# Antibody recognition of a DUF4176 domain-containing protein

A cysteine in a glycine-rich loop marked the site on this target, a DUF4176 domain-containing protein from Erysipelotrichales. Strands bearing aromatic and methionine side chains lay nearby. The binder was an antibody Fv. All structures and binding changes described here were predicted by computer, not observed.

Target sequence: MLKEGTMVYFLMNGYVMSGQIMNVEGNEKEYTFSIEGYSGCEGPHVIYSNQIHYTVFLSQQEAEKYKDNPQMYLAAYC

Starting design: VH: QVQLQQPGSELVRPGASVKLSCKASGYNFKNTYMHWVKQRPGQGLEWIGNILYFDGETNYNEKFKRKATLTVDTSSNTAYMELSSLTSEDSAVYFCTVDGLEYWGQGTSVTVSS VL: DVVMTQTPLSLPVSLGDQASISCRSSQSLLFIPGINLLHWYLQKPGQSPKLLIYKASNRHSGVPDRFSGSGSGTDFTLKISRVEAEDLGVYFCSQGLQKPVTFGGGTKLEIK

This is the structural model for those sequences.
């Protein structure tokens, strides 16, 4: 379970972006959080823990692997 | 607390243009899309498009691509939508909304009248 | 464009009744397992839409627990267990999965 203030990484417009997580709610198995300063087309600013390693990444290097894969972009669905 | 301030109304003539503003406060806009939504009286909601504050990149509903132009002024946290070549079909309330359409302005009522 | 079809168009109720509103999409709204990008809004006369339910089943902050959302894929439902006067207005569903964002035509919840 990620702690509040943890830096996460995501892809937007071909760039790796980053932000600190906040509003962590839930348990070790299933939790949600927000990324400071992020919003997109998919509704409220809530990220699900099952998006970790999919559209939200724990390092810049991890996110960079997927620059050419639109399915791994956090904002790609607008 | 997020606030989106829009002017209440605009009265404009057919064929003219109007530039609508949406001043945002209480929100970190670095990675934020500002969206614009049209509502004609007695009709549903239509998404016009959005703009990313970070780099000004826009996404438009094809229906509005030749009607609307979205811009931002990051120094004032103000988003703009310009509507061109106005007709009676453009008379509507226009909302700005952020955070995946979570927070909405109160809308600007645009009346196109000769 | 993803077509969002709401039924009914008008839903007359008495205060205290249960209300149920259907939203159907022309394409699946499943983003990743367990997450559907379907949202519900209430618009009262002269006001902007207010978010009620996001991602099919999650109540927005301050929304009473008499509101619930369910469904997945293409079929979604908003339920109000005991309608109160403050619940009257027009309800819209929306999808945020594919550009353009599209909305249902609305359901007017009104007193019989």
């Amino acid at each position: 379970m990620l702690k509040e203030g943890t830096m996460v990484y995501f892809l937007m417009n071909g760039y790796v972006m980053s932000g600190q997580i906040m509003n962590v709610e839930g348990n070790e198995k299933e939790y949600t959080f927000s990324i400071e300063g992020y919003s997109g087309c998919e509704g409220p600013h809530v990220i699900y823990s099952n998006q970790i390693h999919y559209t939200v990444f724990l390092s810049q290097q991890e996110a960079e692997k997927y620059k050419d894969n639109p399915q791994m972009y956090l904002a790609a669905y607008c | 607390q997020v606030q989106l301030q829009q002017p209440g109304s605009e009265l404009v003539r057919p064929g003219a243009s109007v530039k609508l503003s949406c001043k945002a406060s209480g929100y970190n806009f670095k990675n934020t899309y500002m969206h614009w939504v049209k509502q004609r009286p007695g009709q549903g909601l239509e998404w016009i498009g959005n703009i990313l504050y970070f780099d000004g990149e826009t996404n438009y509903n094809e229906k509005f691509k030749r009607k609307a132009t979205l811009t931002v002024d990051t120094s004032s946290n103000t988003a703009y939508m310009e509507l061109s070549s106005l007709t009676s079909e453009d008379s509507a309330v226009y909302f700005c909304t952020v955070d995946g359409l979570e927070y909405w302005g109160q809308g600007t009522s645009v009346t196109v009248s000769s | 464009d993803v077509v969002m079809t709401q039924t009914p168009l008008s839903l007359p109720v008495s205060l205290g009744d249960q209300a149920s509103i259907s939203c159907r999409s022309s394409q699946s709204l499943l983003f990743i397992p367990g997450i559907n990008l379907l949202h519900w809004y209430l618009q009262k006369p002269g006001q902007s839409p207010k978010l009620l339910i996001y991602k099919a089943s999650n109540r927005h902050s301050g929304v009473p627990d008499r509101f619930s959302g369910s469904g997945s894929g293409t079929d979604f439902t908003l339920k109000i267990s005991r309608v109160e006067a403050e619940d009257l207005g027009v309800y819209f569903c929306s999808q945020g999965l594919q550009k353009p964002v599209t909305f249902g035509g609305g359901t007017k919840l009104e007193i019989k």

Numbering runs sequentially along each chain. Binder residues are marked heavy or light, and all others belong to the target.

## Peripheral loops

Trial 1 combined N to I at heavy position 28, N to V at heavy 31, L to H at light 37 and G to I at light 96. Predicted affinity fell, so the start remained the working design. Heavy N28 had rested against G37, heavy N31 against F10 and Y38, and light L37 against E42. The variant could not be placed reliably, leaving the cause unknown.

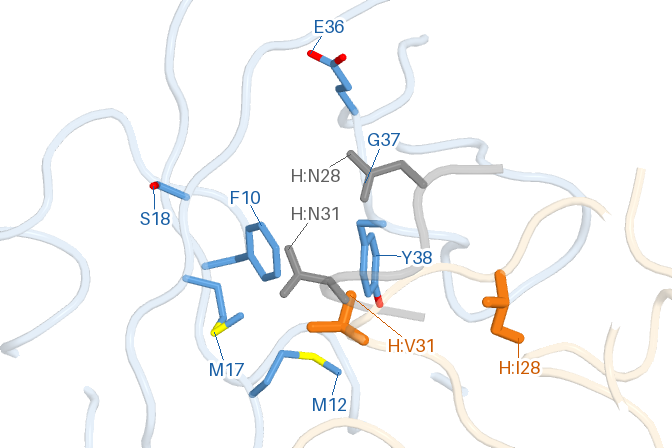
Heavy N31 to V and N28 to I near F10, G37 and Y38, with old side chains gray, new ones orange and target residues blue. Each close-up shows one of several predicted models, with close polar atoms joined by dashes; the text counts only contacts that most of the models share.

Trial 2, L to Y at heavy 52 with E to H at heavy 57, was inferior by the score. The leucine had grazed M12 and N13, and the glutamate had lain against N13. No dependable structure emerged to explain the result.

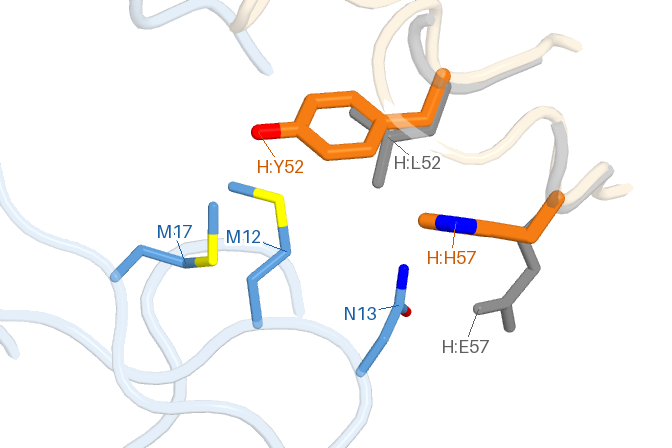
Heavy E57 to H and L52 to Y, overlaid on the earlier pose near M12, N13 and M17.

In trial 3, P to V at light 33 accompanied G to T at light 96, and predicted affinity fell. The proline's backbone had hydrogen-bonded to N50, while the glycine had brushed C41 and Y77. The new pose was uncertain, but either replacement might have altered loop shape.

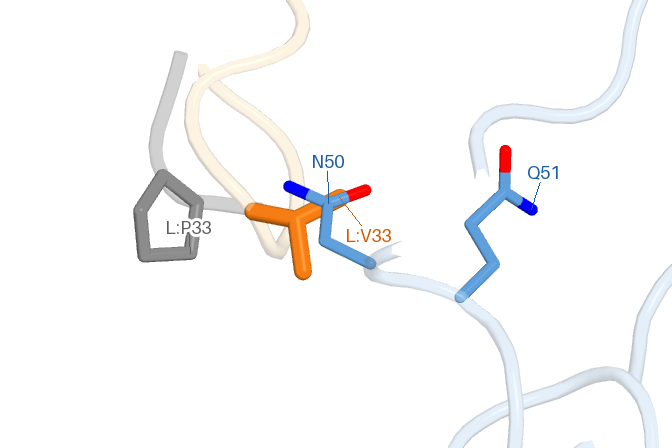
Light P33 to V, overlaid on the earlier pose near N50 and Q51.

## The glycine-rich loop and neighbouring strands

Trial 4 changed D to Y at heavy 99. It was superior by the score and became the working design. Aspartate had contacted S39, including through a backbone hydrogen bond; tyrosine packed against both S39 and H45, although light L37 lost E42. The ring's longer reach probably covered more of this loop.

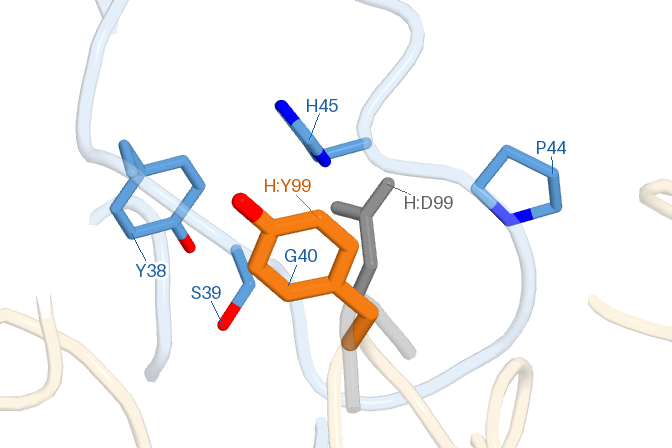
Heavy D99 to Y beside S39, G40 and H45.

With D to L at heavy 55 and K to W at light 99, trial 5 brought a large rise in predicted affinity, and both were kept. The aspartate had scarcely reached Y15, whereas leucine settled against Y15 and M17. Tryptophan exchanged lysine's glancing contact with C78 for packing against A75 and A76. Burying nonpolar surface plausibly helped, but the pose also shifted, and neither replacement was tested alone.

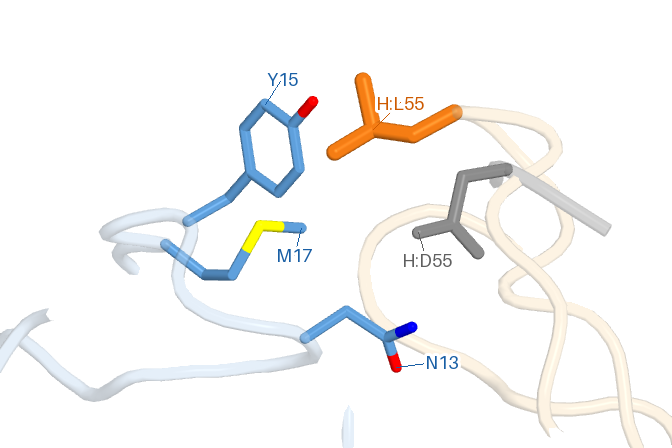
Heavy D55 to L beside N13, Y15 and M17.

Trial 6 introduced N to T at heavy 28, E to K at heavy 57, Y to H at heavy 99 and W to K at light 99. Predicted affinity fell sharply. Heavy E57 had hydrogen-bonded to Y15, heavy Y99 had engaged S39 and H45, and light W99 had covered the two alanines. Without a trustworthy new pose, the loss could not be traced.

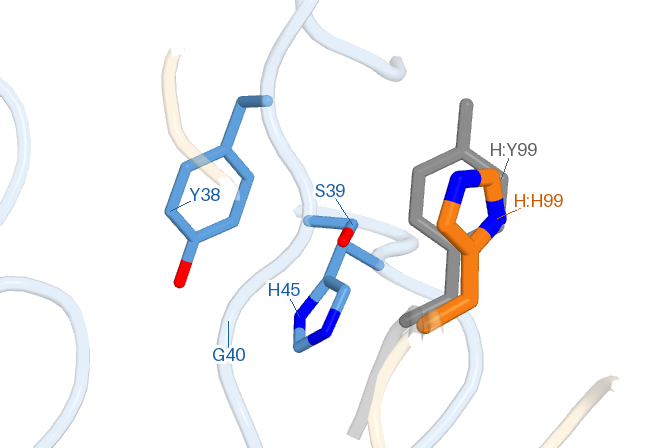
Heavy Y99 to H near Y38, S39 and H45.

## The surface facing the light chain

Trial 7 paired F to E at light 31 with Q to L at light 98 and was far inferior by the score. Phenylalanine had spanned Q51, Y54 and Y77, but glutamate retained only Y77. Light 98 made only marginal contact in either form. Putting a charge on this aromatic patch was a likely cost, though not isolated.

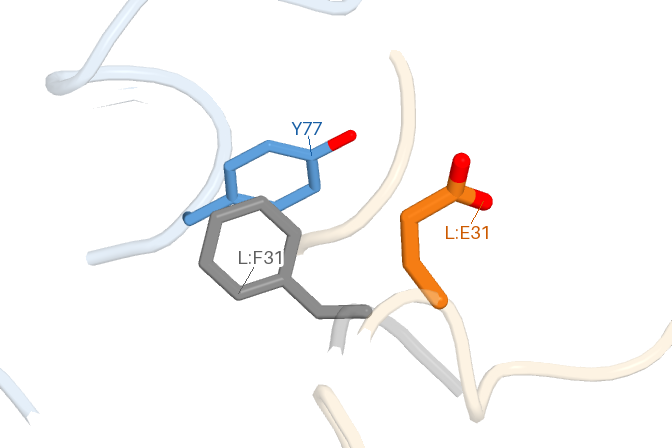
Light F31 to E beside Y77, with the old binder overlaid on the new pose.

After L to I at heavy 52 and K to R at light 55 in trial 8, predicted affinity fell. Isoleucine kept M12 and added N13. Lysine had bonded to the backbone of P44 and V46 and packed against P44 and Y48; arginine instead hydrogen-bonded to Y48 and the E42 backbone. Heavy Y33 also lost N13. The new contacts apparently did not repay those surrendered.

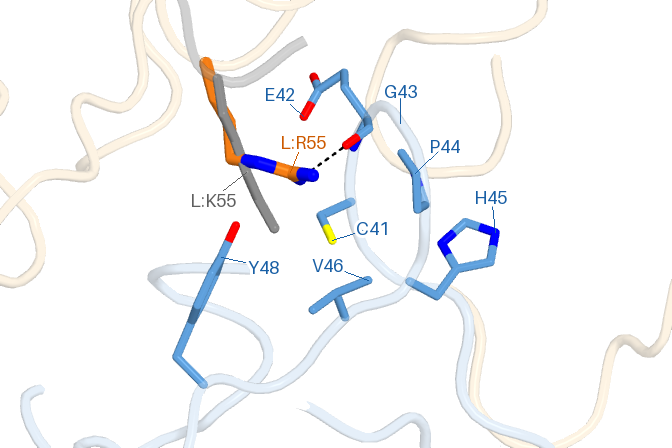
Light K55 to R among E42, P44, V46 and Y48.

## The first loops of both chains

Trial 9 made four replacements: N to T at heavy 28, N to F at heavy 31, L to Y at light 37 and H to Q at light 60. Predicted affinity rose, and all entered the working design. Heavy F31 gave up asparagine's hydrogen bonds to S18 and E36, kept F10, M17, G37 and Y38, and added M12 and a backbone bond to S39. Heavy T28 left G37, light Y37 stayed on Y77, and light 60 still made no stable contact. A ring plausibly suited the hydrophobic cluster around heavy 31, but the gain belonged to the set.

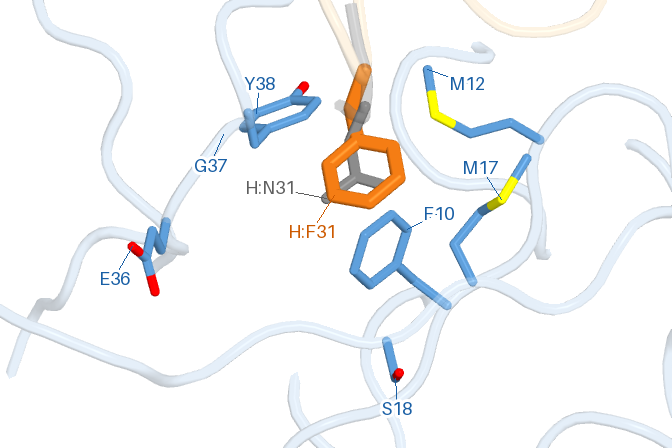
Heavy N31 to F among F10, M12, M17 and Y38.

Trial 10, K to L at heavy 30 and P to L at light 33, proved greatly inferior by the score. Heavy 30 lost its faint touch on G37. Light L33 packed against N50 and Q51 but lacked proline's Y48 contact and backbone bond to N50, suggesting that the rigid ring had positioned this loop.

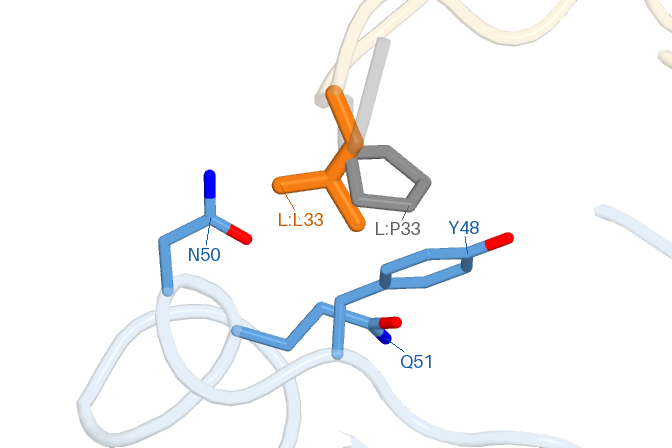
Light P33 to L beside Y48, N50 and Q51.

Trial 11 joined T to I at heavy 32, L to F at heavy 55, G to V at heavy 100 and P to E at light 33. Predicted affinity fell steeply. Heavy T32 and G100 had bonded to the backbone of S39 and G40, respectively. Isoleucine lacks threonine's hydroxyl, and valine might crowd such a close approach, but the variant's position was too uncertain to confirm either explanation.

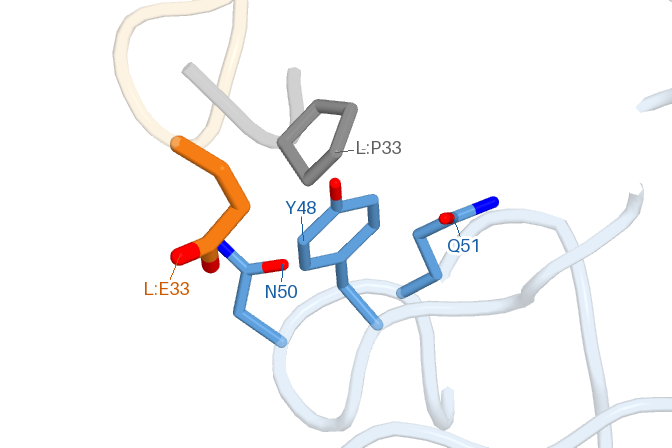
Light P33 to E, overlaid on the earlier pose near Y48, N50 and Q51.

## The heavy-chain footprint

In trial 12, Y to E at heavy 99 was inferior by the score. Glutamate still met S39 and H45 and even hydrogen-bonded to H45. However, the backbone bonds from heavy 99 to E42 and heavy G100 to G40 disappeared. Tyrosine may have supported that pairing better than a flexible, charged side chain.

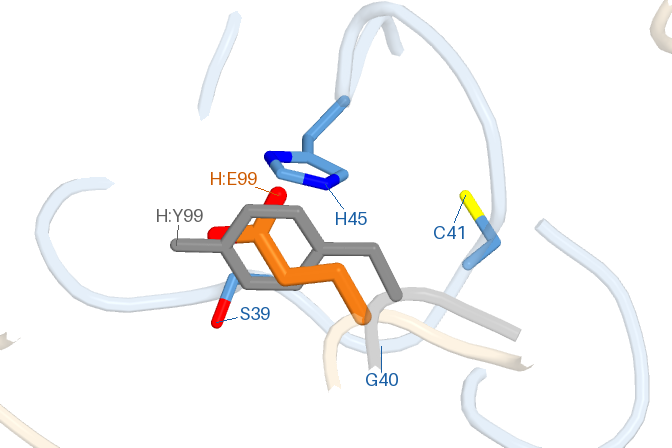
Heavy Y99 to E beside S39, G40, C41 and H45.

When trial 13 changed L to F at heavy 52, predicted affinity fell. The ring extended beyond M12 to N13 and M17, while heavy E57 and T58 lost their hold on N13. The extra bulk seemed to disturb its neighbours.

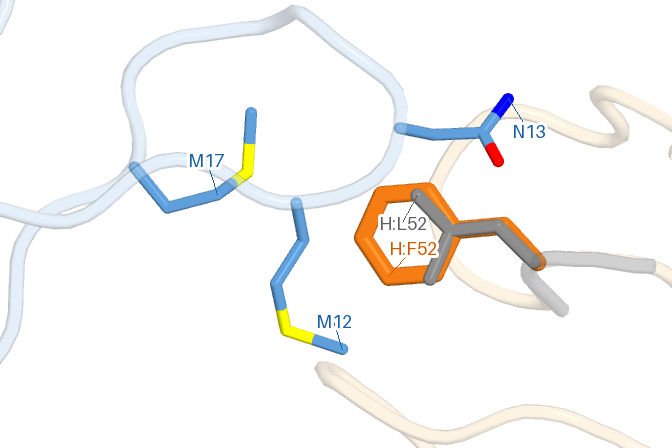
Heavy L52 to F beside M12, N13 and M17.

Trial 14, F to Y at heavy 31, left predicted affinity essentially unchanged, and phenylalanine stayed. Tyrosine preserved the ring's contacts and added a hydrogen bond to the S18 backbone, which perhaps only offset the cost of taking its hydroxyl out of water.

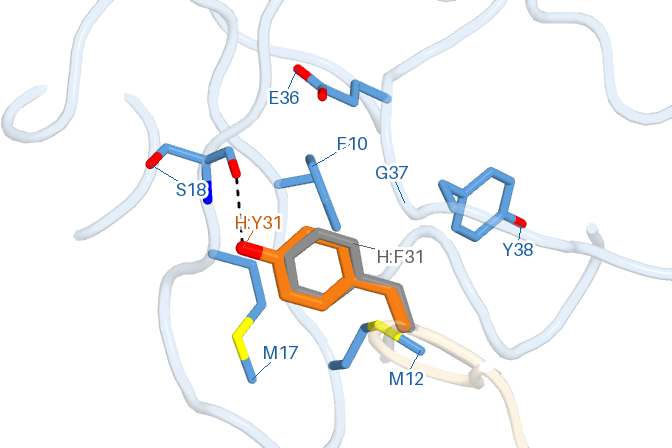
Heavy F31 to Y among F10, M17, S18 and Y38.

Trial 15 combined Y to K at heavy 99, L to I at heavy 101, E to R at heavy 102 and G to S at light 96. The result was inferior by the score. Lysine kept S39 but lost H45 and the backbone bond to E42, and serine lost glycine's backbone bond to C78. Heavy 101 and 102 retained their hydrogen bonds, so the other replacements were likelier causes, though unproven.

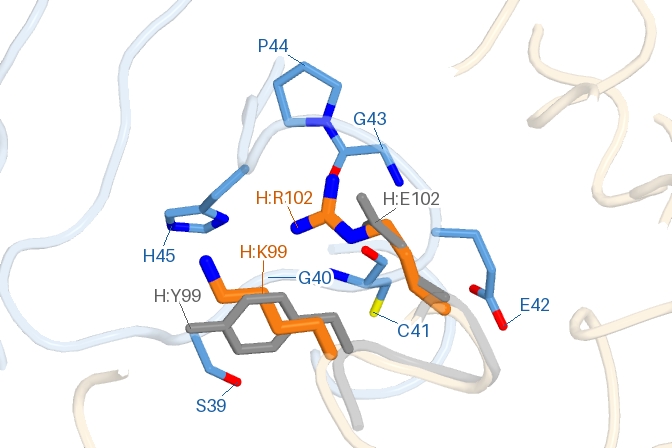
Heavy Y99 to K and E102 to R along the target loop from S39 to H45.

## The whole interface

The best design came from trial 9 and was far superior to the start by the score, with a confidently modelled interface. It carried heavy T28, F31, L55 and Y99, and light Y37, Q60 and W99.

Final design: VH: QVQLQQPGSELVRPGASVKLSCKASGYTFKFTYMHWVKQRPGQGLEWIGNILYFLGETNYNEKFKRKATLTVDTSSNTAYMELSSLTSEDSAVYFCTVYGLEYWGQGTSVTVSS VL: DVVMTQTPLSLPVSLGDQASISCRSSQSLLFIPGINYLHWYLQKPGQSPKLLIYKASNRQSGVPDRFSGSGSGTDFTLKISRVEAEDLGVYFCSQGLQWPVTFGGGTKLEIK

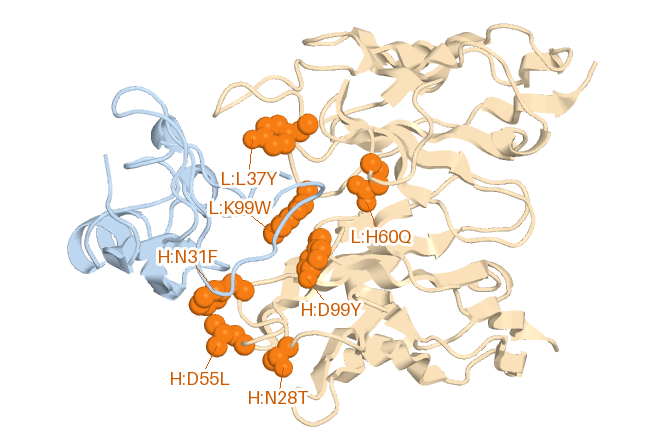
The final complex, target pale blue and binder pale orange, with side chains changed from the start as orange spheres.

The predictions favored nonpolar cover for the target's strands: F or Y at heavy 31 against F10, M12 and M17, leucine at heavy 55 against Y15 and M17, and leucine over phenylalanine at heavy 52. Along the glycine-rich loop, they favored tyrosine at heavy 99, with heavy 99 to 101 hydrogen-bonding through their backbones to G40 and E42. In the light chain, the preferred design kept F31 on target Y77, P33 on target Y48 and N50, and G96 paired with target C78, although these were only varied in combinations. Light W99 arrived with a large predicted gain but was not among the final contacts.

The predictions disfavored acidic residues at heavy 99 and, less conclusively, charge at light 31 or replacement of the interface proline and glycines. They did not reward extra contacts that came at the expense of existing backbone hydrogen bonds.